# Designing a nanobody against a rosid RING-type E3 ubiquitin transferase

Target, a RING-type E3 ubiquitin transferase from rosids (possibly one domain): MERQKVMERGEKADVSSSSNGGGEVDVVAEMMDVIEAVGLYVGYRRTQRKECLNLVRRLKLLLPLLEEIKEIGNYKSVSSEALKTSLVNLDKALLGAKKLLKKCSCGSKIYLAMESEAVMSSFHAVYDKLNQALDDLPYDELGISVEVKEQVSLLLL

Starting nanobody, numbered sequentially along the chain: QVQLVESGGGLVQPGGSLRLSCAASGFALPVNGAGWFRQDPGKEREFVAALKWLSGSTAYADSVKGRFTISRDNAKNTLYLQMNNPKPEDTAVYYCARITGVGSLSGEEEYNYWGQGTQVTVSS

The predicted pose of the binder on its target:
């Protein structure tokens, strides 16, 4: 039984192939694509279906925020190590969420009775990383709207 | 226009308990987090505790660790400071403020929208 396998992520992601000077905008667009893609997953295992659908719902709550960050990056020079760091961490959390959701939708060949605690730990780890990255965004420096800040607040409900 | 209003201050006996509240109003929620500072007249404002909104990460001044607990009620949009086993040196005006910066939680410069303050007096 390999309790650590679910959360392991190799660094085999392609380095950005974006246009000149648009790396952060390209990363945000890719994050939005990840959220849209996981929203199309079906066939979740019965034992994790509720948790998977809740995670997808919570990821979709991020789309307005990501849209605003992308739009701000298109016409405003925002030079911030905090933004860059938070986007990298958010990207890592989203890829972890995608991996977890894919595993739940594709089905594991390993019997899950022993892995129920490991699966729940995986959900908690994804939430922790997501929440930490979101807490560290420079919302005021970016000029993120009050409406979008309120959308992010819904993650605790 | 964001407003923070502290309440729950008053007189408390050493070894007792008191709970301070900080109600947020206006259309901006504390997405980064919020915290508590305190000040005696004629002294500099001192960090007490802070809470990051989504992650739940907390920070405490060494002088209050183990005695004070910061928490939040999301439904009421309210920040709390539970003060257990207060000491006379905890006597101060207590202020809440929103985290708007991304630096150290103990730094005053990372906070805006300071409330008016609520007096806490621990009898000697």
């Amino acid at each position: 039984m390999e309790r650590q396998k679910v959360m392991e992520r190799g660094e085999k992601a392609d380095v950005s192939s974006s246009s000149n000077g648009g790396g952060e905008v390209d990363v945000v667009a890719e994050m939005m694509d990840v959220i849209e893609a996981v929203g199309l997953y079906v066939g979740y295992r019965r034992t994790q279906r509720k948790e998977c659908l809740n995670l997808v719902r919570r990821l979709k709550l991020l789309l307005p925020l990501l849209e605003e960050i992308k739009e701000i990056g298109n016409y405003k020079s925002v030079s911030s190590e905090a933004l860059k760091t938070s986007l990298v961490n958010l990207d890592k959390a989203l890829l972890g969420a995608k991996k977890l959701l894919k595993k739940c939708s594709c089905g594991s060949k390993i019997y899950l009775a022993m892995e129920s605690e490991a699966v729940m730990s995986s959900f908690h780890a994804v939430y922790d990383k997501l929440n930490q990255a979101l807490d560290d965004l420079p919302y005021d420096e970016l000029g993120i709207s009050v409406e979008v800040k309120e959308q992010v607040s819904l993650l605790l409900l | 226009q964001v407003q923070l209003v502290e309440s729950g201050g008053g007189l408390v006996q050493p070894g007792g308990s008191l709970r301070l509240s900080c109600a947020a109003s206006g259309f901006a929620l504390p997405v980064n987090g919020a915290g508590w500072f305190r000040q005696d007249p004629g002294k500099e404002r001192e960090f007490v505790a802070a809470l990051k909104w989504l992650s739940g990460s907390t920070a405490y001044a060494d002088s209050v660790k183990g005695r004070f607990t910061i928490s939040r009620d999301n439904a009421k949009n309210t920040l709390y400071l539970q003060m257990n086993n207060p000491k006379p040196e905890d006597t101060a005006v207590y202020y809440c403020a929103r985290i708007t910066g991304v630096g150290s939680l103990s730094g005053e410069e990372e906070y805006n929208y300071w409330g008016q303050g609520t007096q806490v007096t621990v009898s000697s």

All structures and effects on binding here are computational predictions, and none has been measured.

## Step 1: A28T

What happens when the binder's Ala28, in CDR1, becomes threonine?

Prediction: A28T ranks far worse than the starting design, which remains the template, the best design so far. The variant cannot be placed reliably on the target. Ala28 has no consistent target contact, so the contacts do not explain the loss.

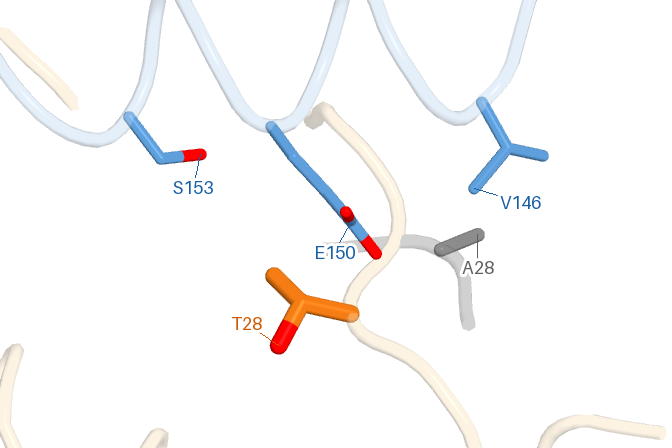
A28T overlaid on the template's pose, with the old side chain gray, the new one orange, and target Val146, Glu150 and Ser153 blue. Only one of the repeated predictions is pictured each time, with dashes for its possible hydrogen bonds; the text follows the consensus of the predictions, so the two can differ.

## Step 2: L29F+V31E+N32L

How does the design respond to these CDR1 substitutions?

Prediction: L29F+V31E+N32L ranks far worse, with no dependable binding mode. In the template, Leu29 grazes target Ser153, Val31 rests against target Tyr139 and Lys149, and Asn32 hydrogen-bonds to the target backbone at Asp135 and Leu137. A leucine side chain cannot make those bonds, which may contribute, though no substitution is isolated.

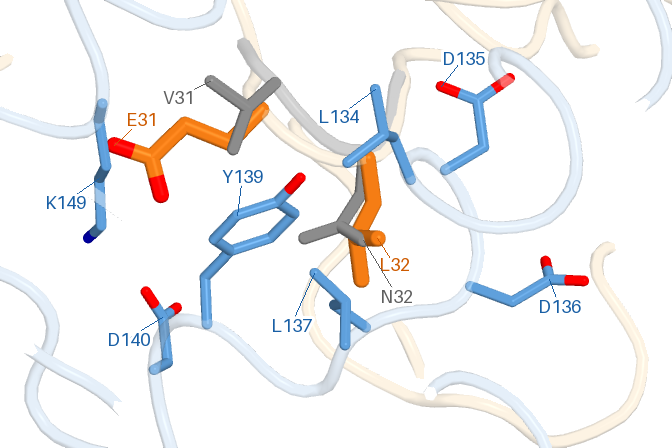
V31E and N32L on the template's pose, near target Asp135, Leu137, Tyr139 and Lys149.

## Step 3: F27P+K52R+S55D

What follows from a proline in CDR1 alongside arginine and aspartate in CDR2?

Prediction: With F27P+K52R+S55D, the design ranks far worse and its placement becomes uncertain. The template's Phe27 touches target Val146, Lys52 forms a salt bridge with target Asp136, and Ser55 hydrogen-bonds to target Asp135. The new aspartate could repel that acidic patch, but any of the substitutions may be responsible.

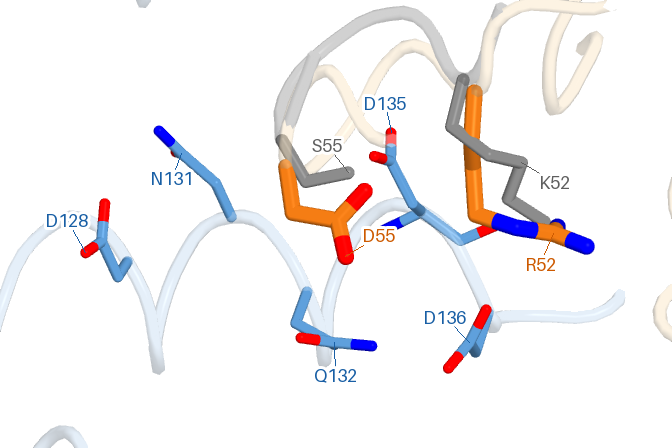
K52R and S55D on the template's pose, near target Asn131, Asp135 and Asp136.

## Step 4: V102L

How does leucine compare with valine at binder position 102, in CDR3?

Prediction: V102L ranks far worse, yielding no trustworthy complex. Val102 sits against target Ala82 and Pro138. Leucine is also hydrophobic but reaches farther, suggesting that shape matters here.

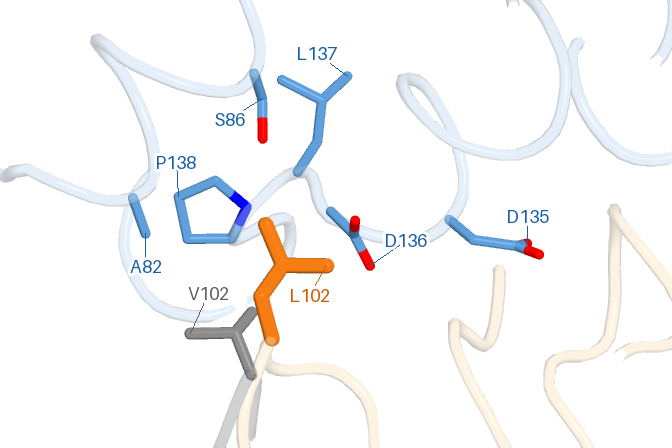
V102L on the template's pose, near target Ala82 and Pro138.

## Step 5: L54I

What if the binder's Leu54, in CDR2, becomes its isomer?

Prediction: The L54I variant ranks far worse and has no reliable placement. Leu54 nestles among target Asn131, Leu134, Asp135 and Leu156, while its backbone hydrogen-bonds to Asn131 and Asp135. Isoleucine branches closer to the backbone, which may disturb both kinds of contact.

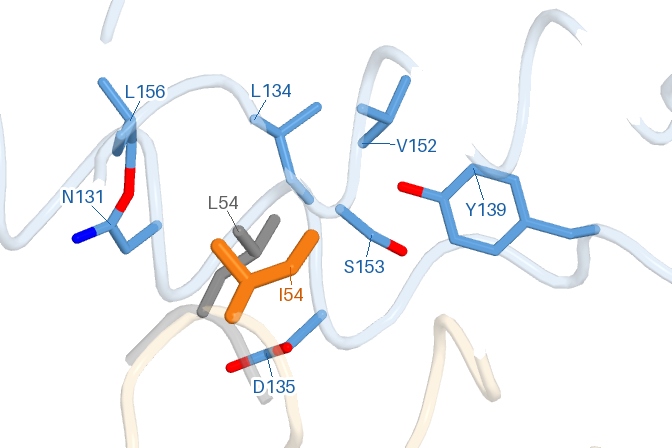
L54I with target Asn131, Leu134, Asp135 and Leu156.

## Step 6: G101R

What does arginine do in place of the binder's Gly101, in CDR3?

Prediction: G101R ranks better and becomes the template. Neither residue holds a lasting target contact, but CDR1 rearranges its contacts. Binder Ala28 takes over from Phe27 against target Val146. Binder Pro30 meets target Tyr139 in place of Val31 and Asn32, and its backbone gains a hydrogen bond to target Lys149. The benefit appears indirect, perhaps because replacing glycine restricts loop flexibility.

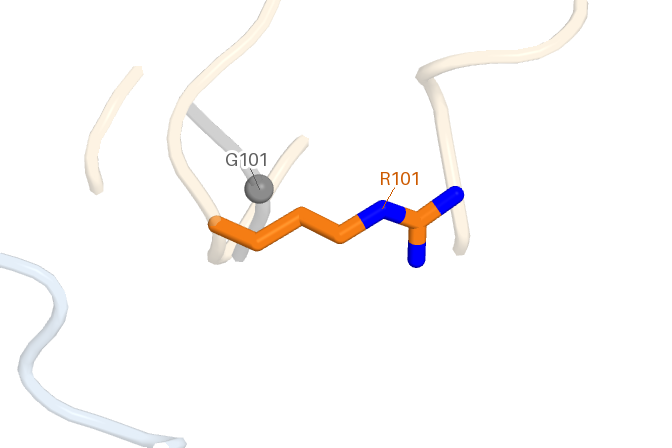
G101R, with no target residue close enough to draw.

## Step 7: P30L+G107A+N112A

How does a leucine in CDR1 combine with alanines in CDR3?

Prediction: P30L+G107A+N112A ranks better, so these substitutions join G101R in the template. Pro30 lay against target Tyr139, Lys149 and Val152, whereas Leu30 keeps only the Lys149 packing, without the backbone hydrogen bond. Binder Val31 now meets target Tyr139 and Lys149, and its backbone bonds to target Ser153.

The binder loses Ala28's contact with target Val146 and Thr100's hydrogen bond to target Asp140. Positions 107 and 112 have no persistent target contact before or after. Val31's new fit may explain the gain, but no single substitution can be credited.

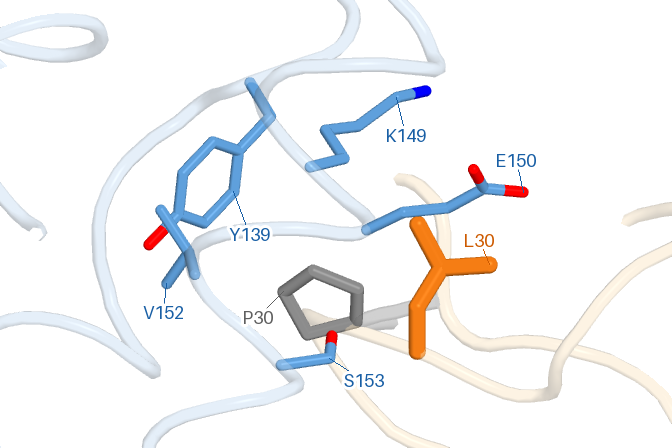
P30L with target Tyr139, Lys149, Val152 and Ser153.

## Step 8: N32D

What is the effect of turning the binder's Asn32 into an acid?

Prediction: N32D ranks far worse, leaving the binding mode unresolved. Asn32 leans on target Tyr139 and hydrogen-bonds to the target backbone at Asp135 and Leu137. Aspartate has a similar shape but lacks the amide donor and brings negative charge to an acidic region, and either difference could explain the loss.

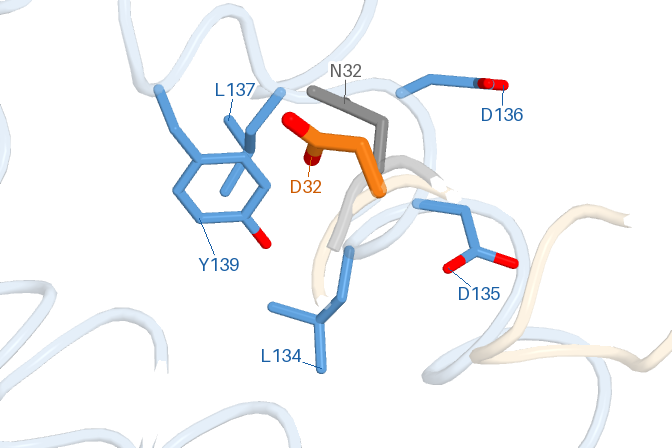
N32D on the template's pose, near target Asp135, Leu137 and Tyr139.

## Step 9: E110N

What comes of removing the charge at the binder's Glu110, in CDR3?

Prediction: E110N ranks about the same and is not carried forward. Neither side chain engages the target consistently, which fits the neutral result.

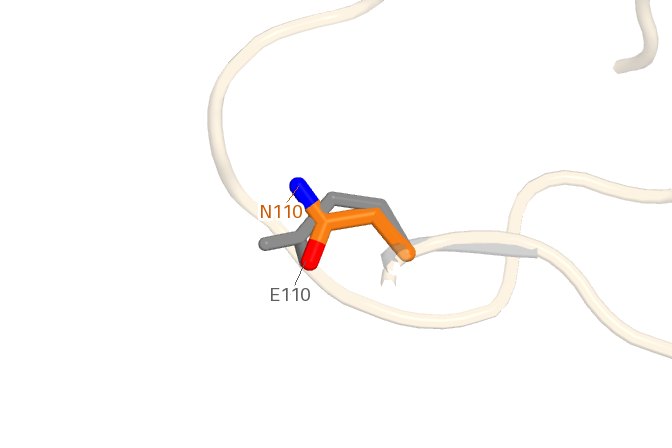
E110N, with no target residue within drawing range.

## Step 10: L30I+S55F+T100D

How does the design fare with a substitution in each CDR?

Prediction: Together, L30I+S55F+T100D rank far worse, and no convincing complex emerges. The template's Leu30 touches target Lys149, Ser55 hydrogen-bonds to target Asp135, and Thr100 skims target Asp140. Losing the serine hydroxyl and placing an acid near Asp140 are both plausible costs that this step cannot separate.

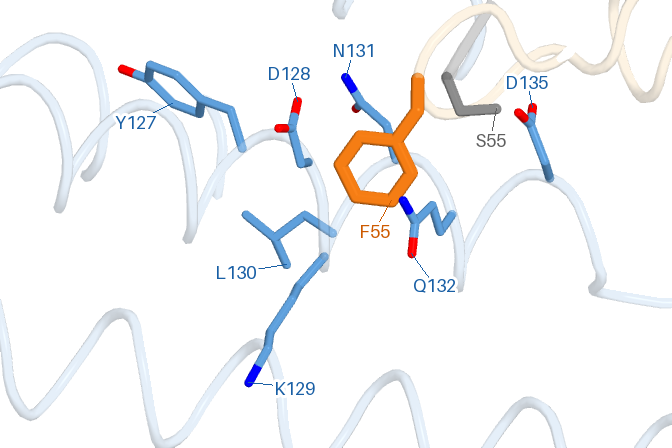
S55F on the template's pose, near target Asn131, Gln132 and Asp135.

## Step 11: L30I+K52E+L54K

What if isoleucine at binder position 30 accompanies altered charges in CDR2?

Prediction: L30I+K52E+L54K ranks far worse, and the binder docks differently. Residue 30 leaves target Lys149 and only brushes target Asp26. Glu52 and Lys54 make no stable target contacts, forfeiting the salt bridge to target Asp136 and the packing around target Leu134, Val152 and Leu156. Both new charges seem poorly matched to the original site, although their separate effects are unknown.

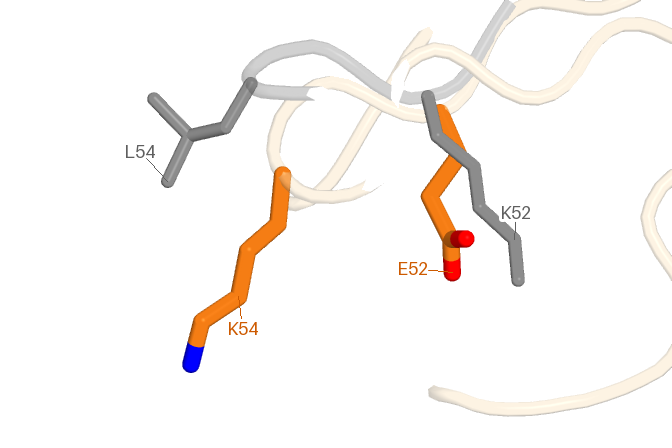
L54K and K52E, with the template overlaid on the variant's pose and no target residue close enough to draw.

## Step 12: L54H

How does histidine serve at binder position 54?

Prediction: L54H ranks worse, with a changed pose. Histidine retains contact with target Asn131, Asp135 and Leu156 and adds a hydrogen bond to the Leu156 backbone. However, it gives up leucine's packing against target Leu134, Val152 and Ser153. Taken with L54I, this suggests that both leucine's shape and its nonpolar character matter.

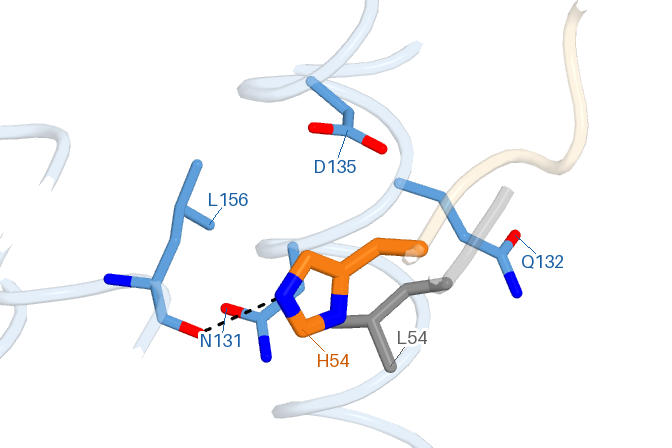
L54H, with the template overlaid on the variant's pose, near target Asn131, Asp135 and Leu156.

## Step 13: S55F

What does phenylalanine at binder position 55 do alone?

Prediction: By itself, S55F ranks far worse, and the binder's position is uncertain. Ser55 fits against target Asn131 and Gln132 and hydrogen-bonds to target Asp135 through both backbone and side chain. A bulky ring without a hydroxyl probably cannot reproduce that fit. This substitution could suffice to explain step 10, though its companions there may also be costly.

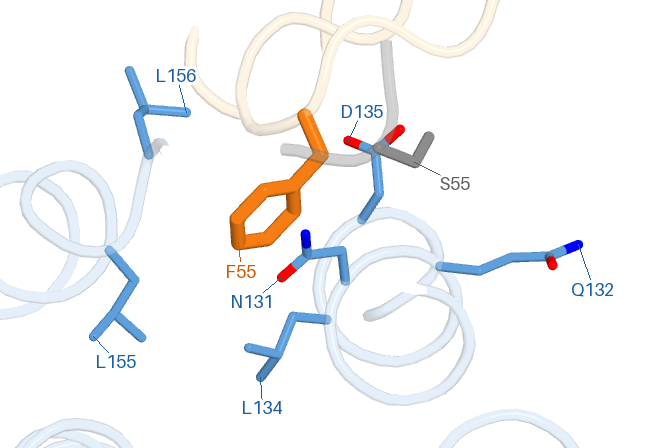
S55F with target Asn131, Gln132 and Asp135.

## Step 14: L30P+R101G+A112D

What happens when binder positions 30 and 101 revert and 112 becomes aspartate?

Prediction: L30P+R101G+A112D ranks far worse. Pro30 lacks leucine's contact with target Lys149, residue 101 still has no steady partner, and Asp112 sits near the like charge of target Asp140. Binder Val31 and Leu54 lose their respective hydrogen bond and packing with target Ser153. A new salt bridge from binder Arg98 to target Asp140 apparently does not compensate, and the blame cannot be assigned to one substitution.

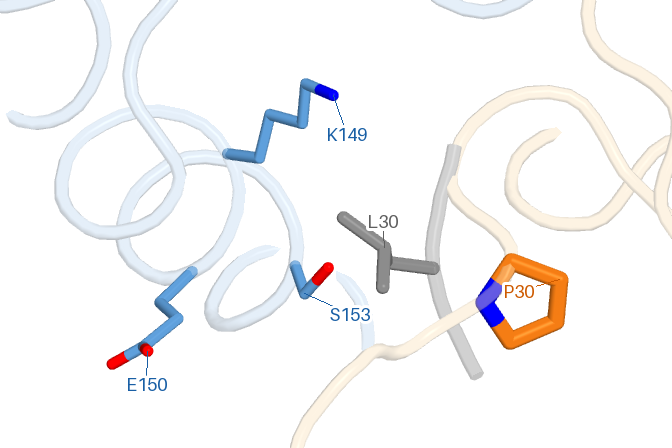
L30P with target Lys149, Glu150 and Ser153.

## Step 15: A28L

How does a larger nonpolar side chain fare at binder position 28?

Prediction: With A28L, the design ranks worse. Ala28 lightly touches target Glu150, while leucine finds no regular partner. Binder Leu30 and Val31 lose their packing with target Lys149, and Val31 loses its bond to target Ser153, although binder Arg98 again pairs with target Asp140. The substitution may unsettle the neighbouring part of CDR1.

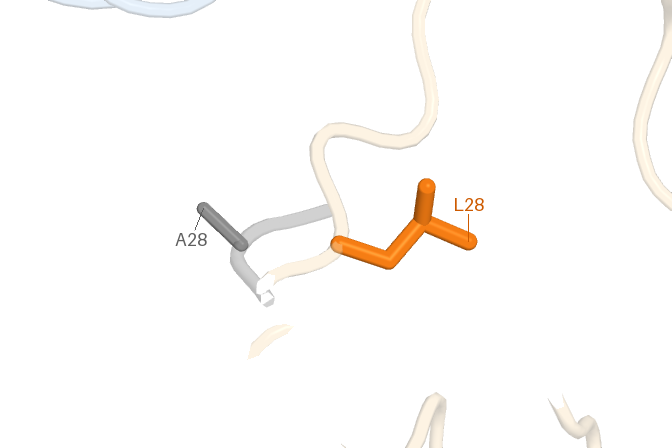
A28L, with no target residue near enough to show.

## Step 16: A28I+G56D+V102I

What results from isoleucines at binder positions 28 and 102 with aspartate at 56?

Prediction: The A28I+G56D+V102I variant ranks far worse. Ile28 settles against target Glu150, and Asp56, like glycine, only grazes target Asp135. Ile102 keeps target Asp136 and Pro138 but trades Ala82 for Leu137.

Binder Arg98 gains the salt bridge to target Asp140, while Val31 loses its packing with target Lys149 and bond to Ser153, and binder Leu54 stops packing against Ser153. These losses may outweigh the gains, but the substitutions' individual roles remain unclear.

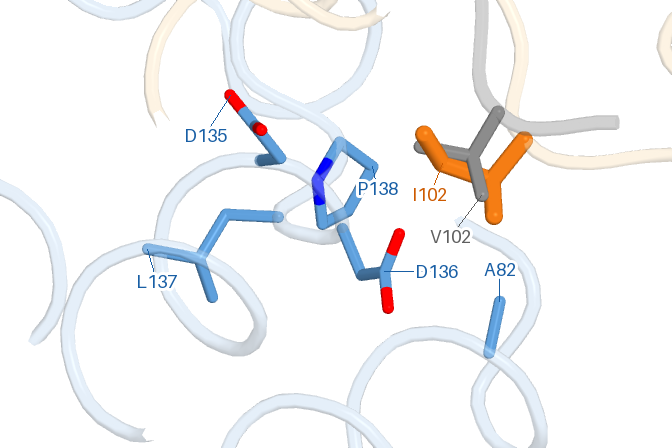
V102I with target Ala82, Asp136, Leu137 and Pro138.

## The resulting design: P30L+G101R+G107A+N112A

The overall best is the template from step 7. It ranks far better than the start, and its interface is predicted with confidence.

Final sequence: QVQLVESGGGLVQPGGSLRLSCAASGFALLVNGAGWFRQDPGKEREFVAALKWLSGSTAYADSVKGRFTISRDNAKNTLYLQMNNPKPEDTAVYYCARITRVGSLSAEEEYAYWGQGTQVTVSS

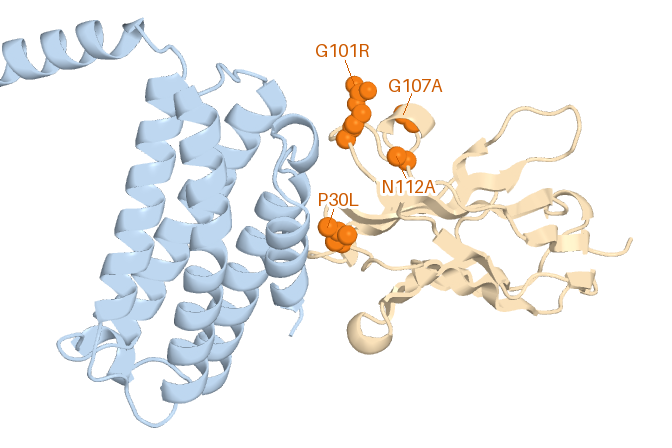
The final complex, with the target pale blue, the binder pale orange and the side chains that differ from the start as orange spheres.

## What this target wants from a binder

In the binder's CDR2, the predictions favor a positive Lys52 beside target Asp136, leucine specifically at 54 against target Leu134, Val152 and Leu156, and a small, hydrogen-bonding Ser55 at target Asp135. In CDR1, they favor Asn32's neutral amide for bonding to the target backbone, with alanine kept at 28. The best model also sets nonpolar Phe27, Leu30 and Val31 along target Val146, Lys149 and Tyr139, and bonds Val31's backbone to target Ser153. In CDR3, the predictions favor compact Val102 against target Ala82 and Pro138, and arginine over glycine at 101, apparently for indirect reasons.

For predicted binding, it is best to avoid new acids near target Asp135, Asp136 and Asp140, bulk at binder position 55, and even conservative substitutions at binder positions 32, 54 and 102. An added salt bridge or hydrogen bond does not appear to repay the loss of the existing fit.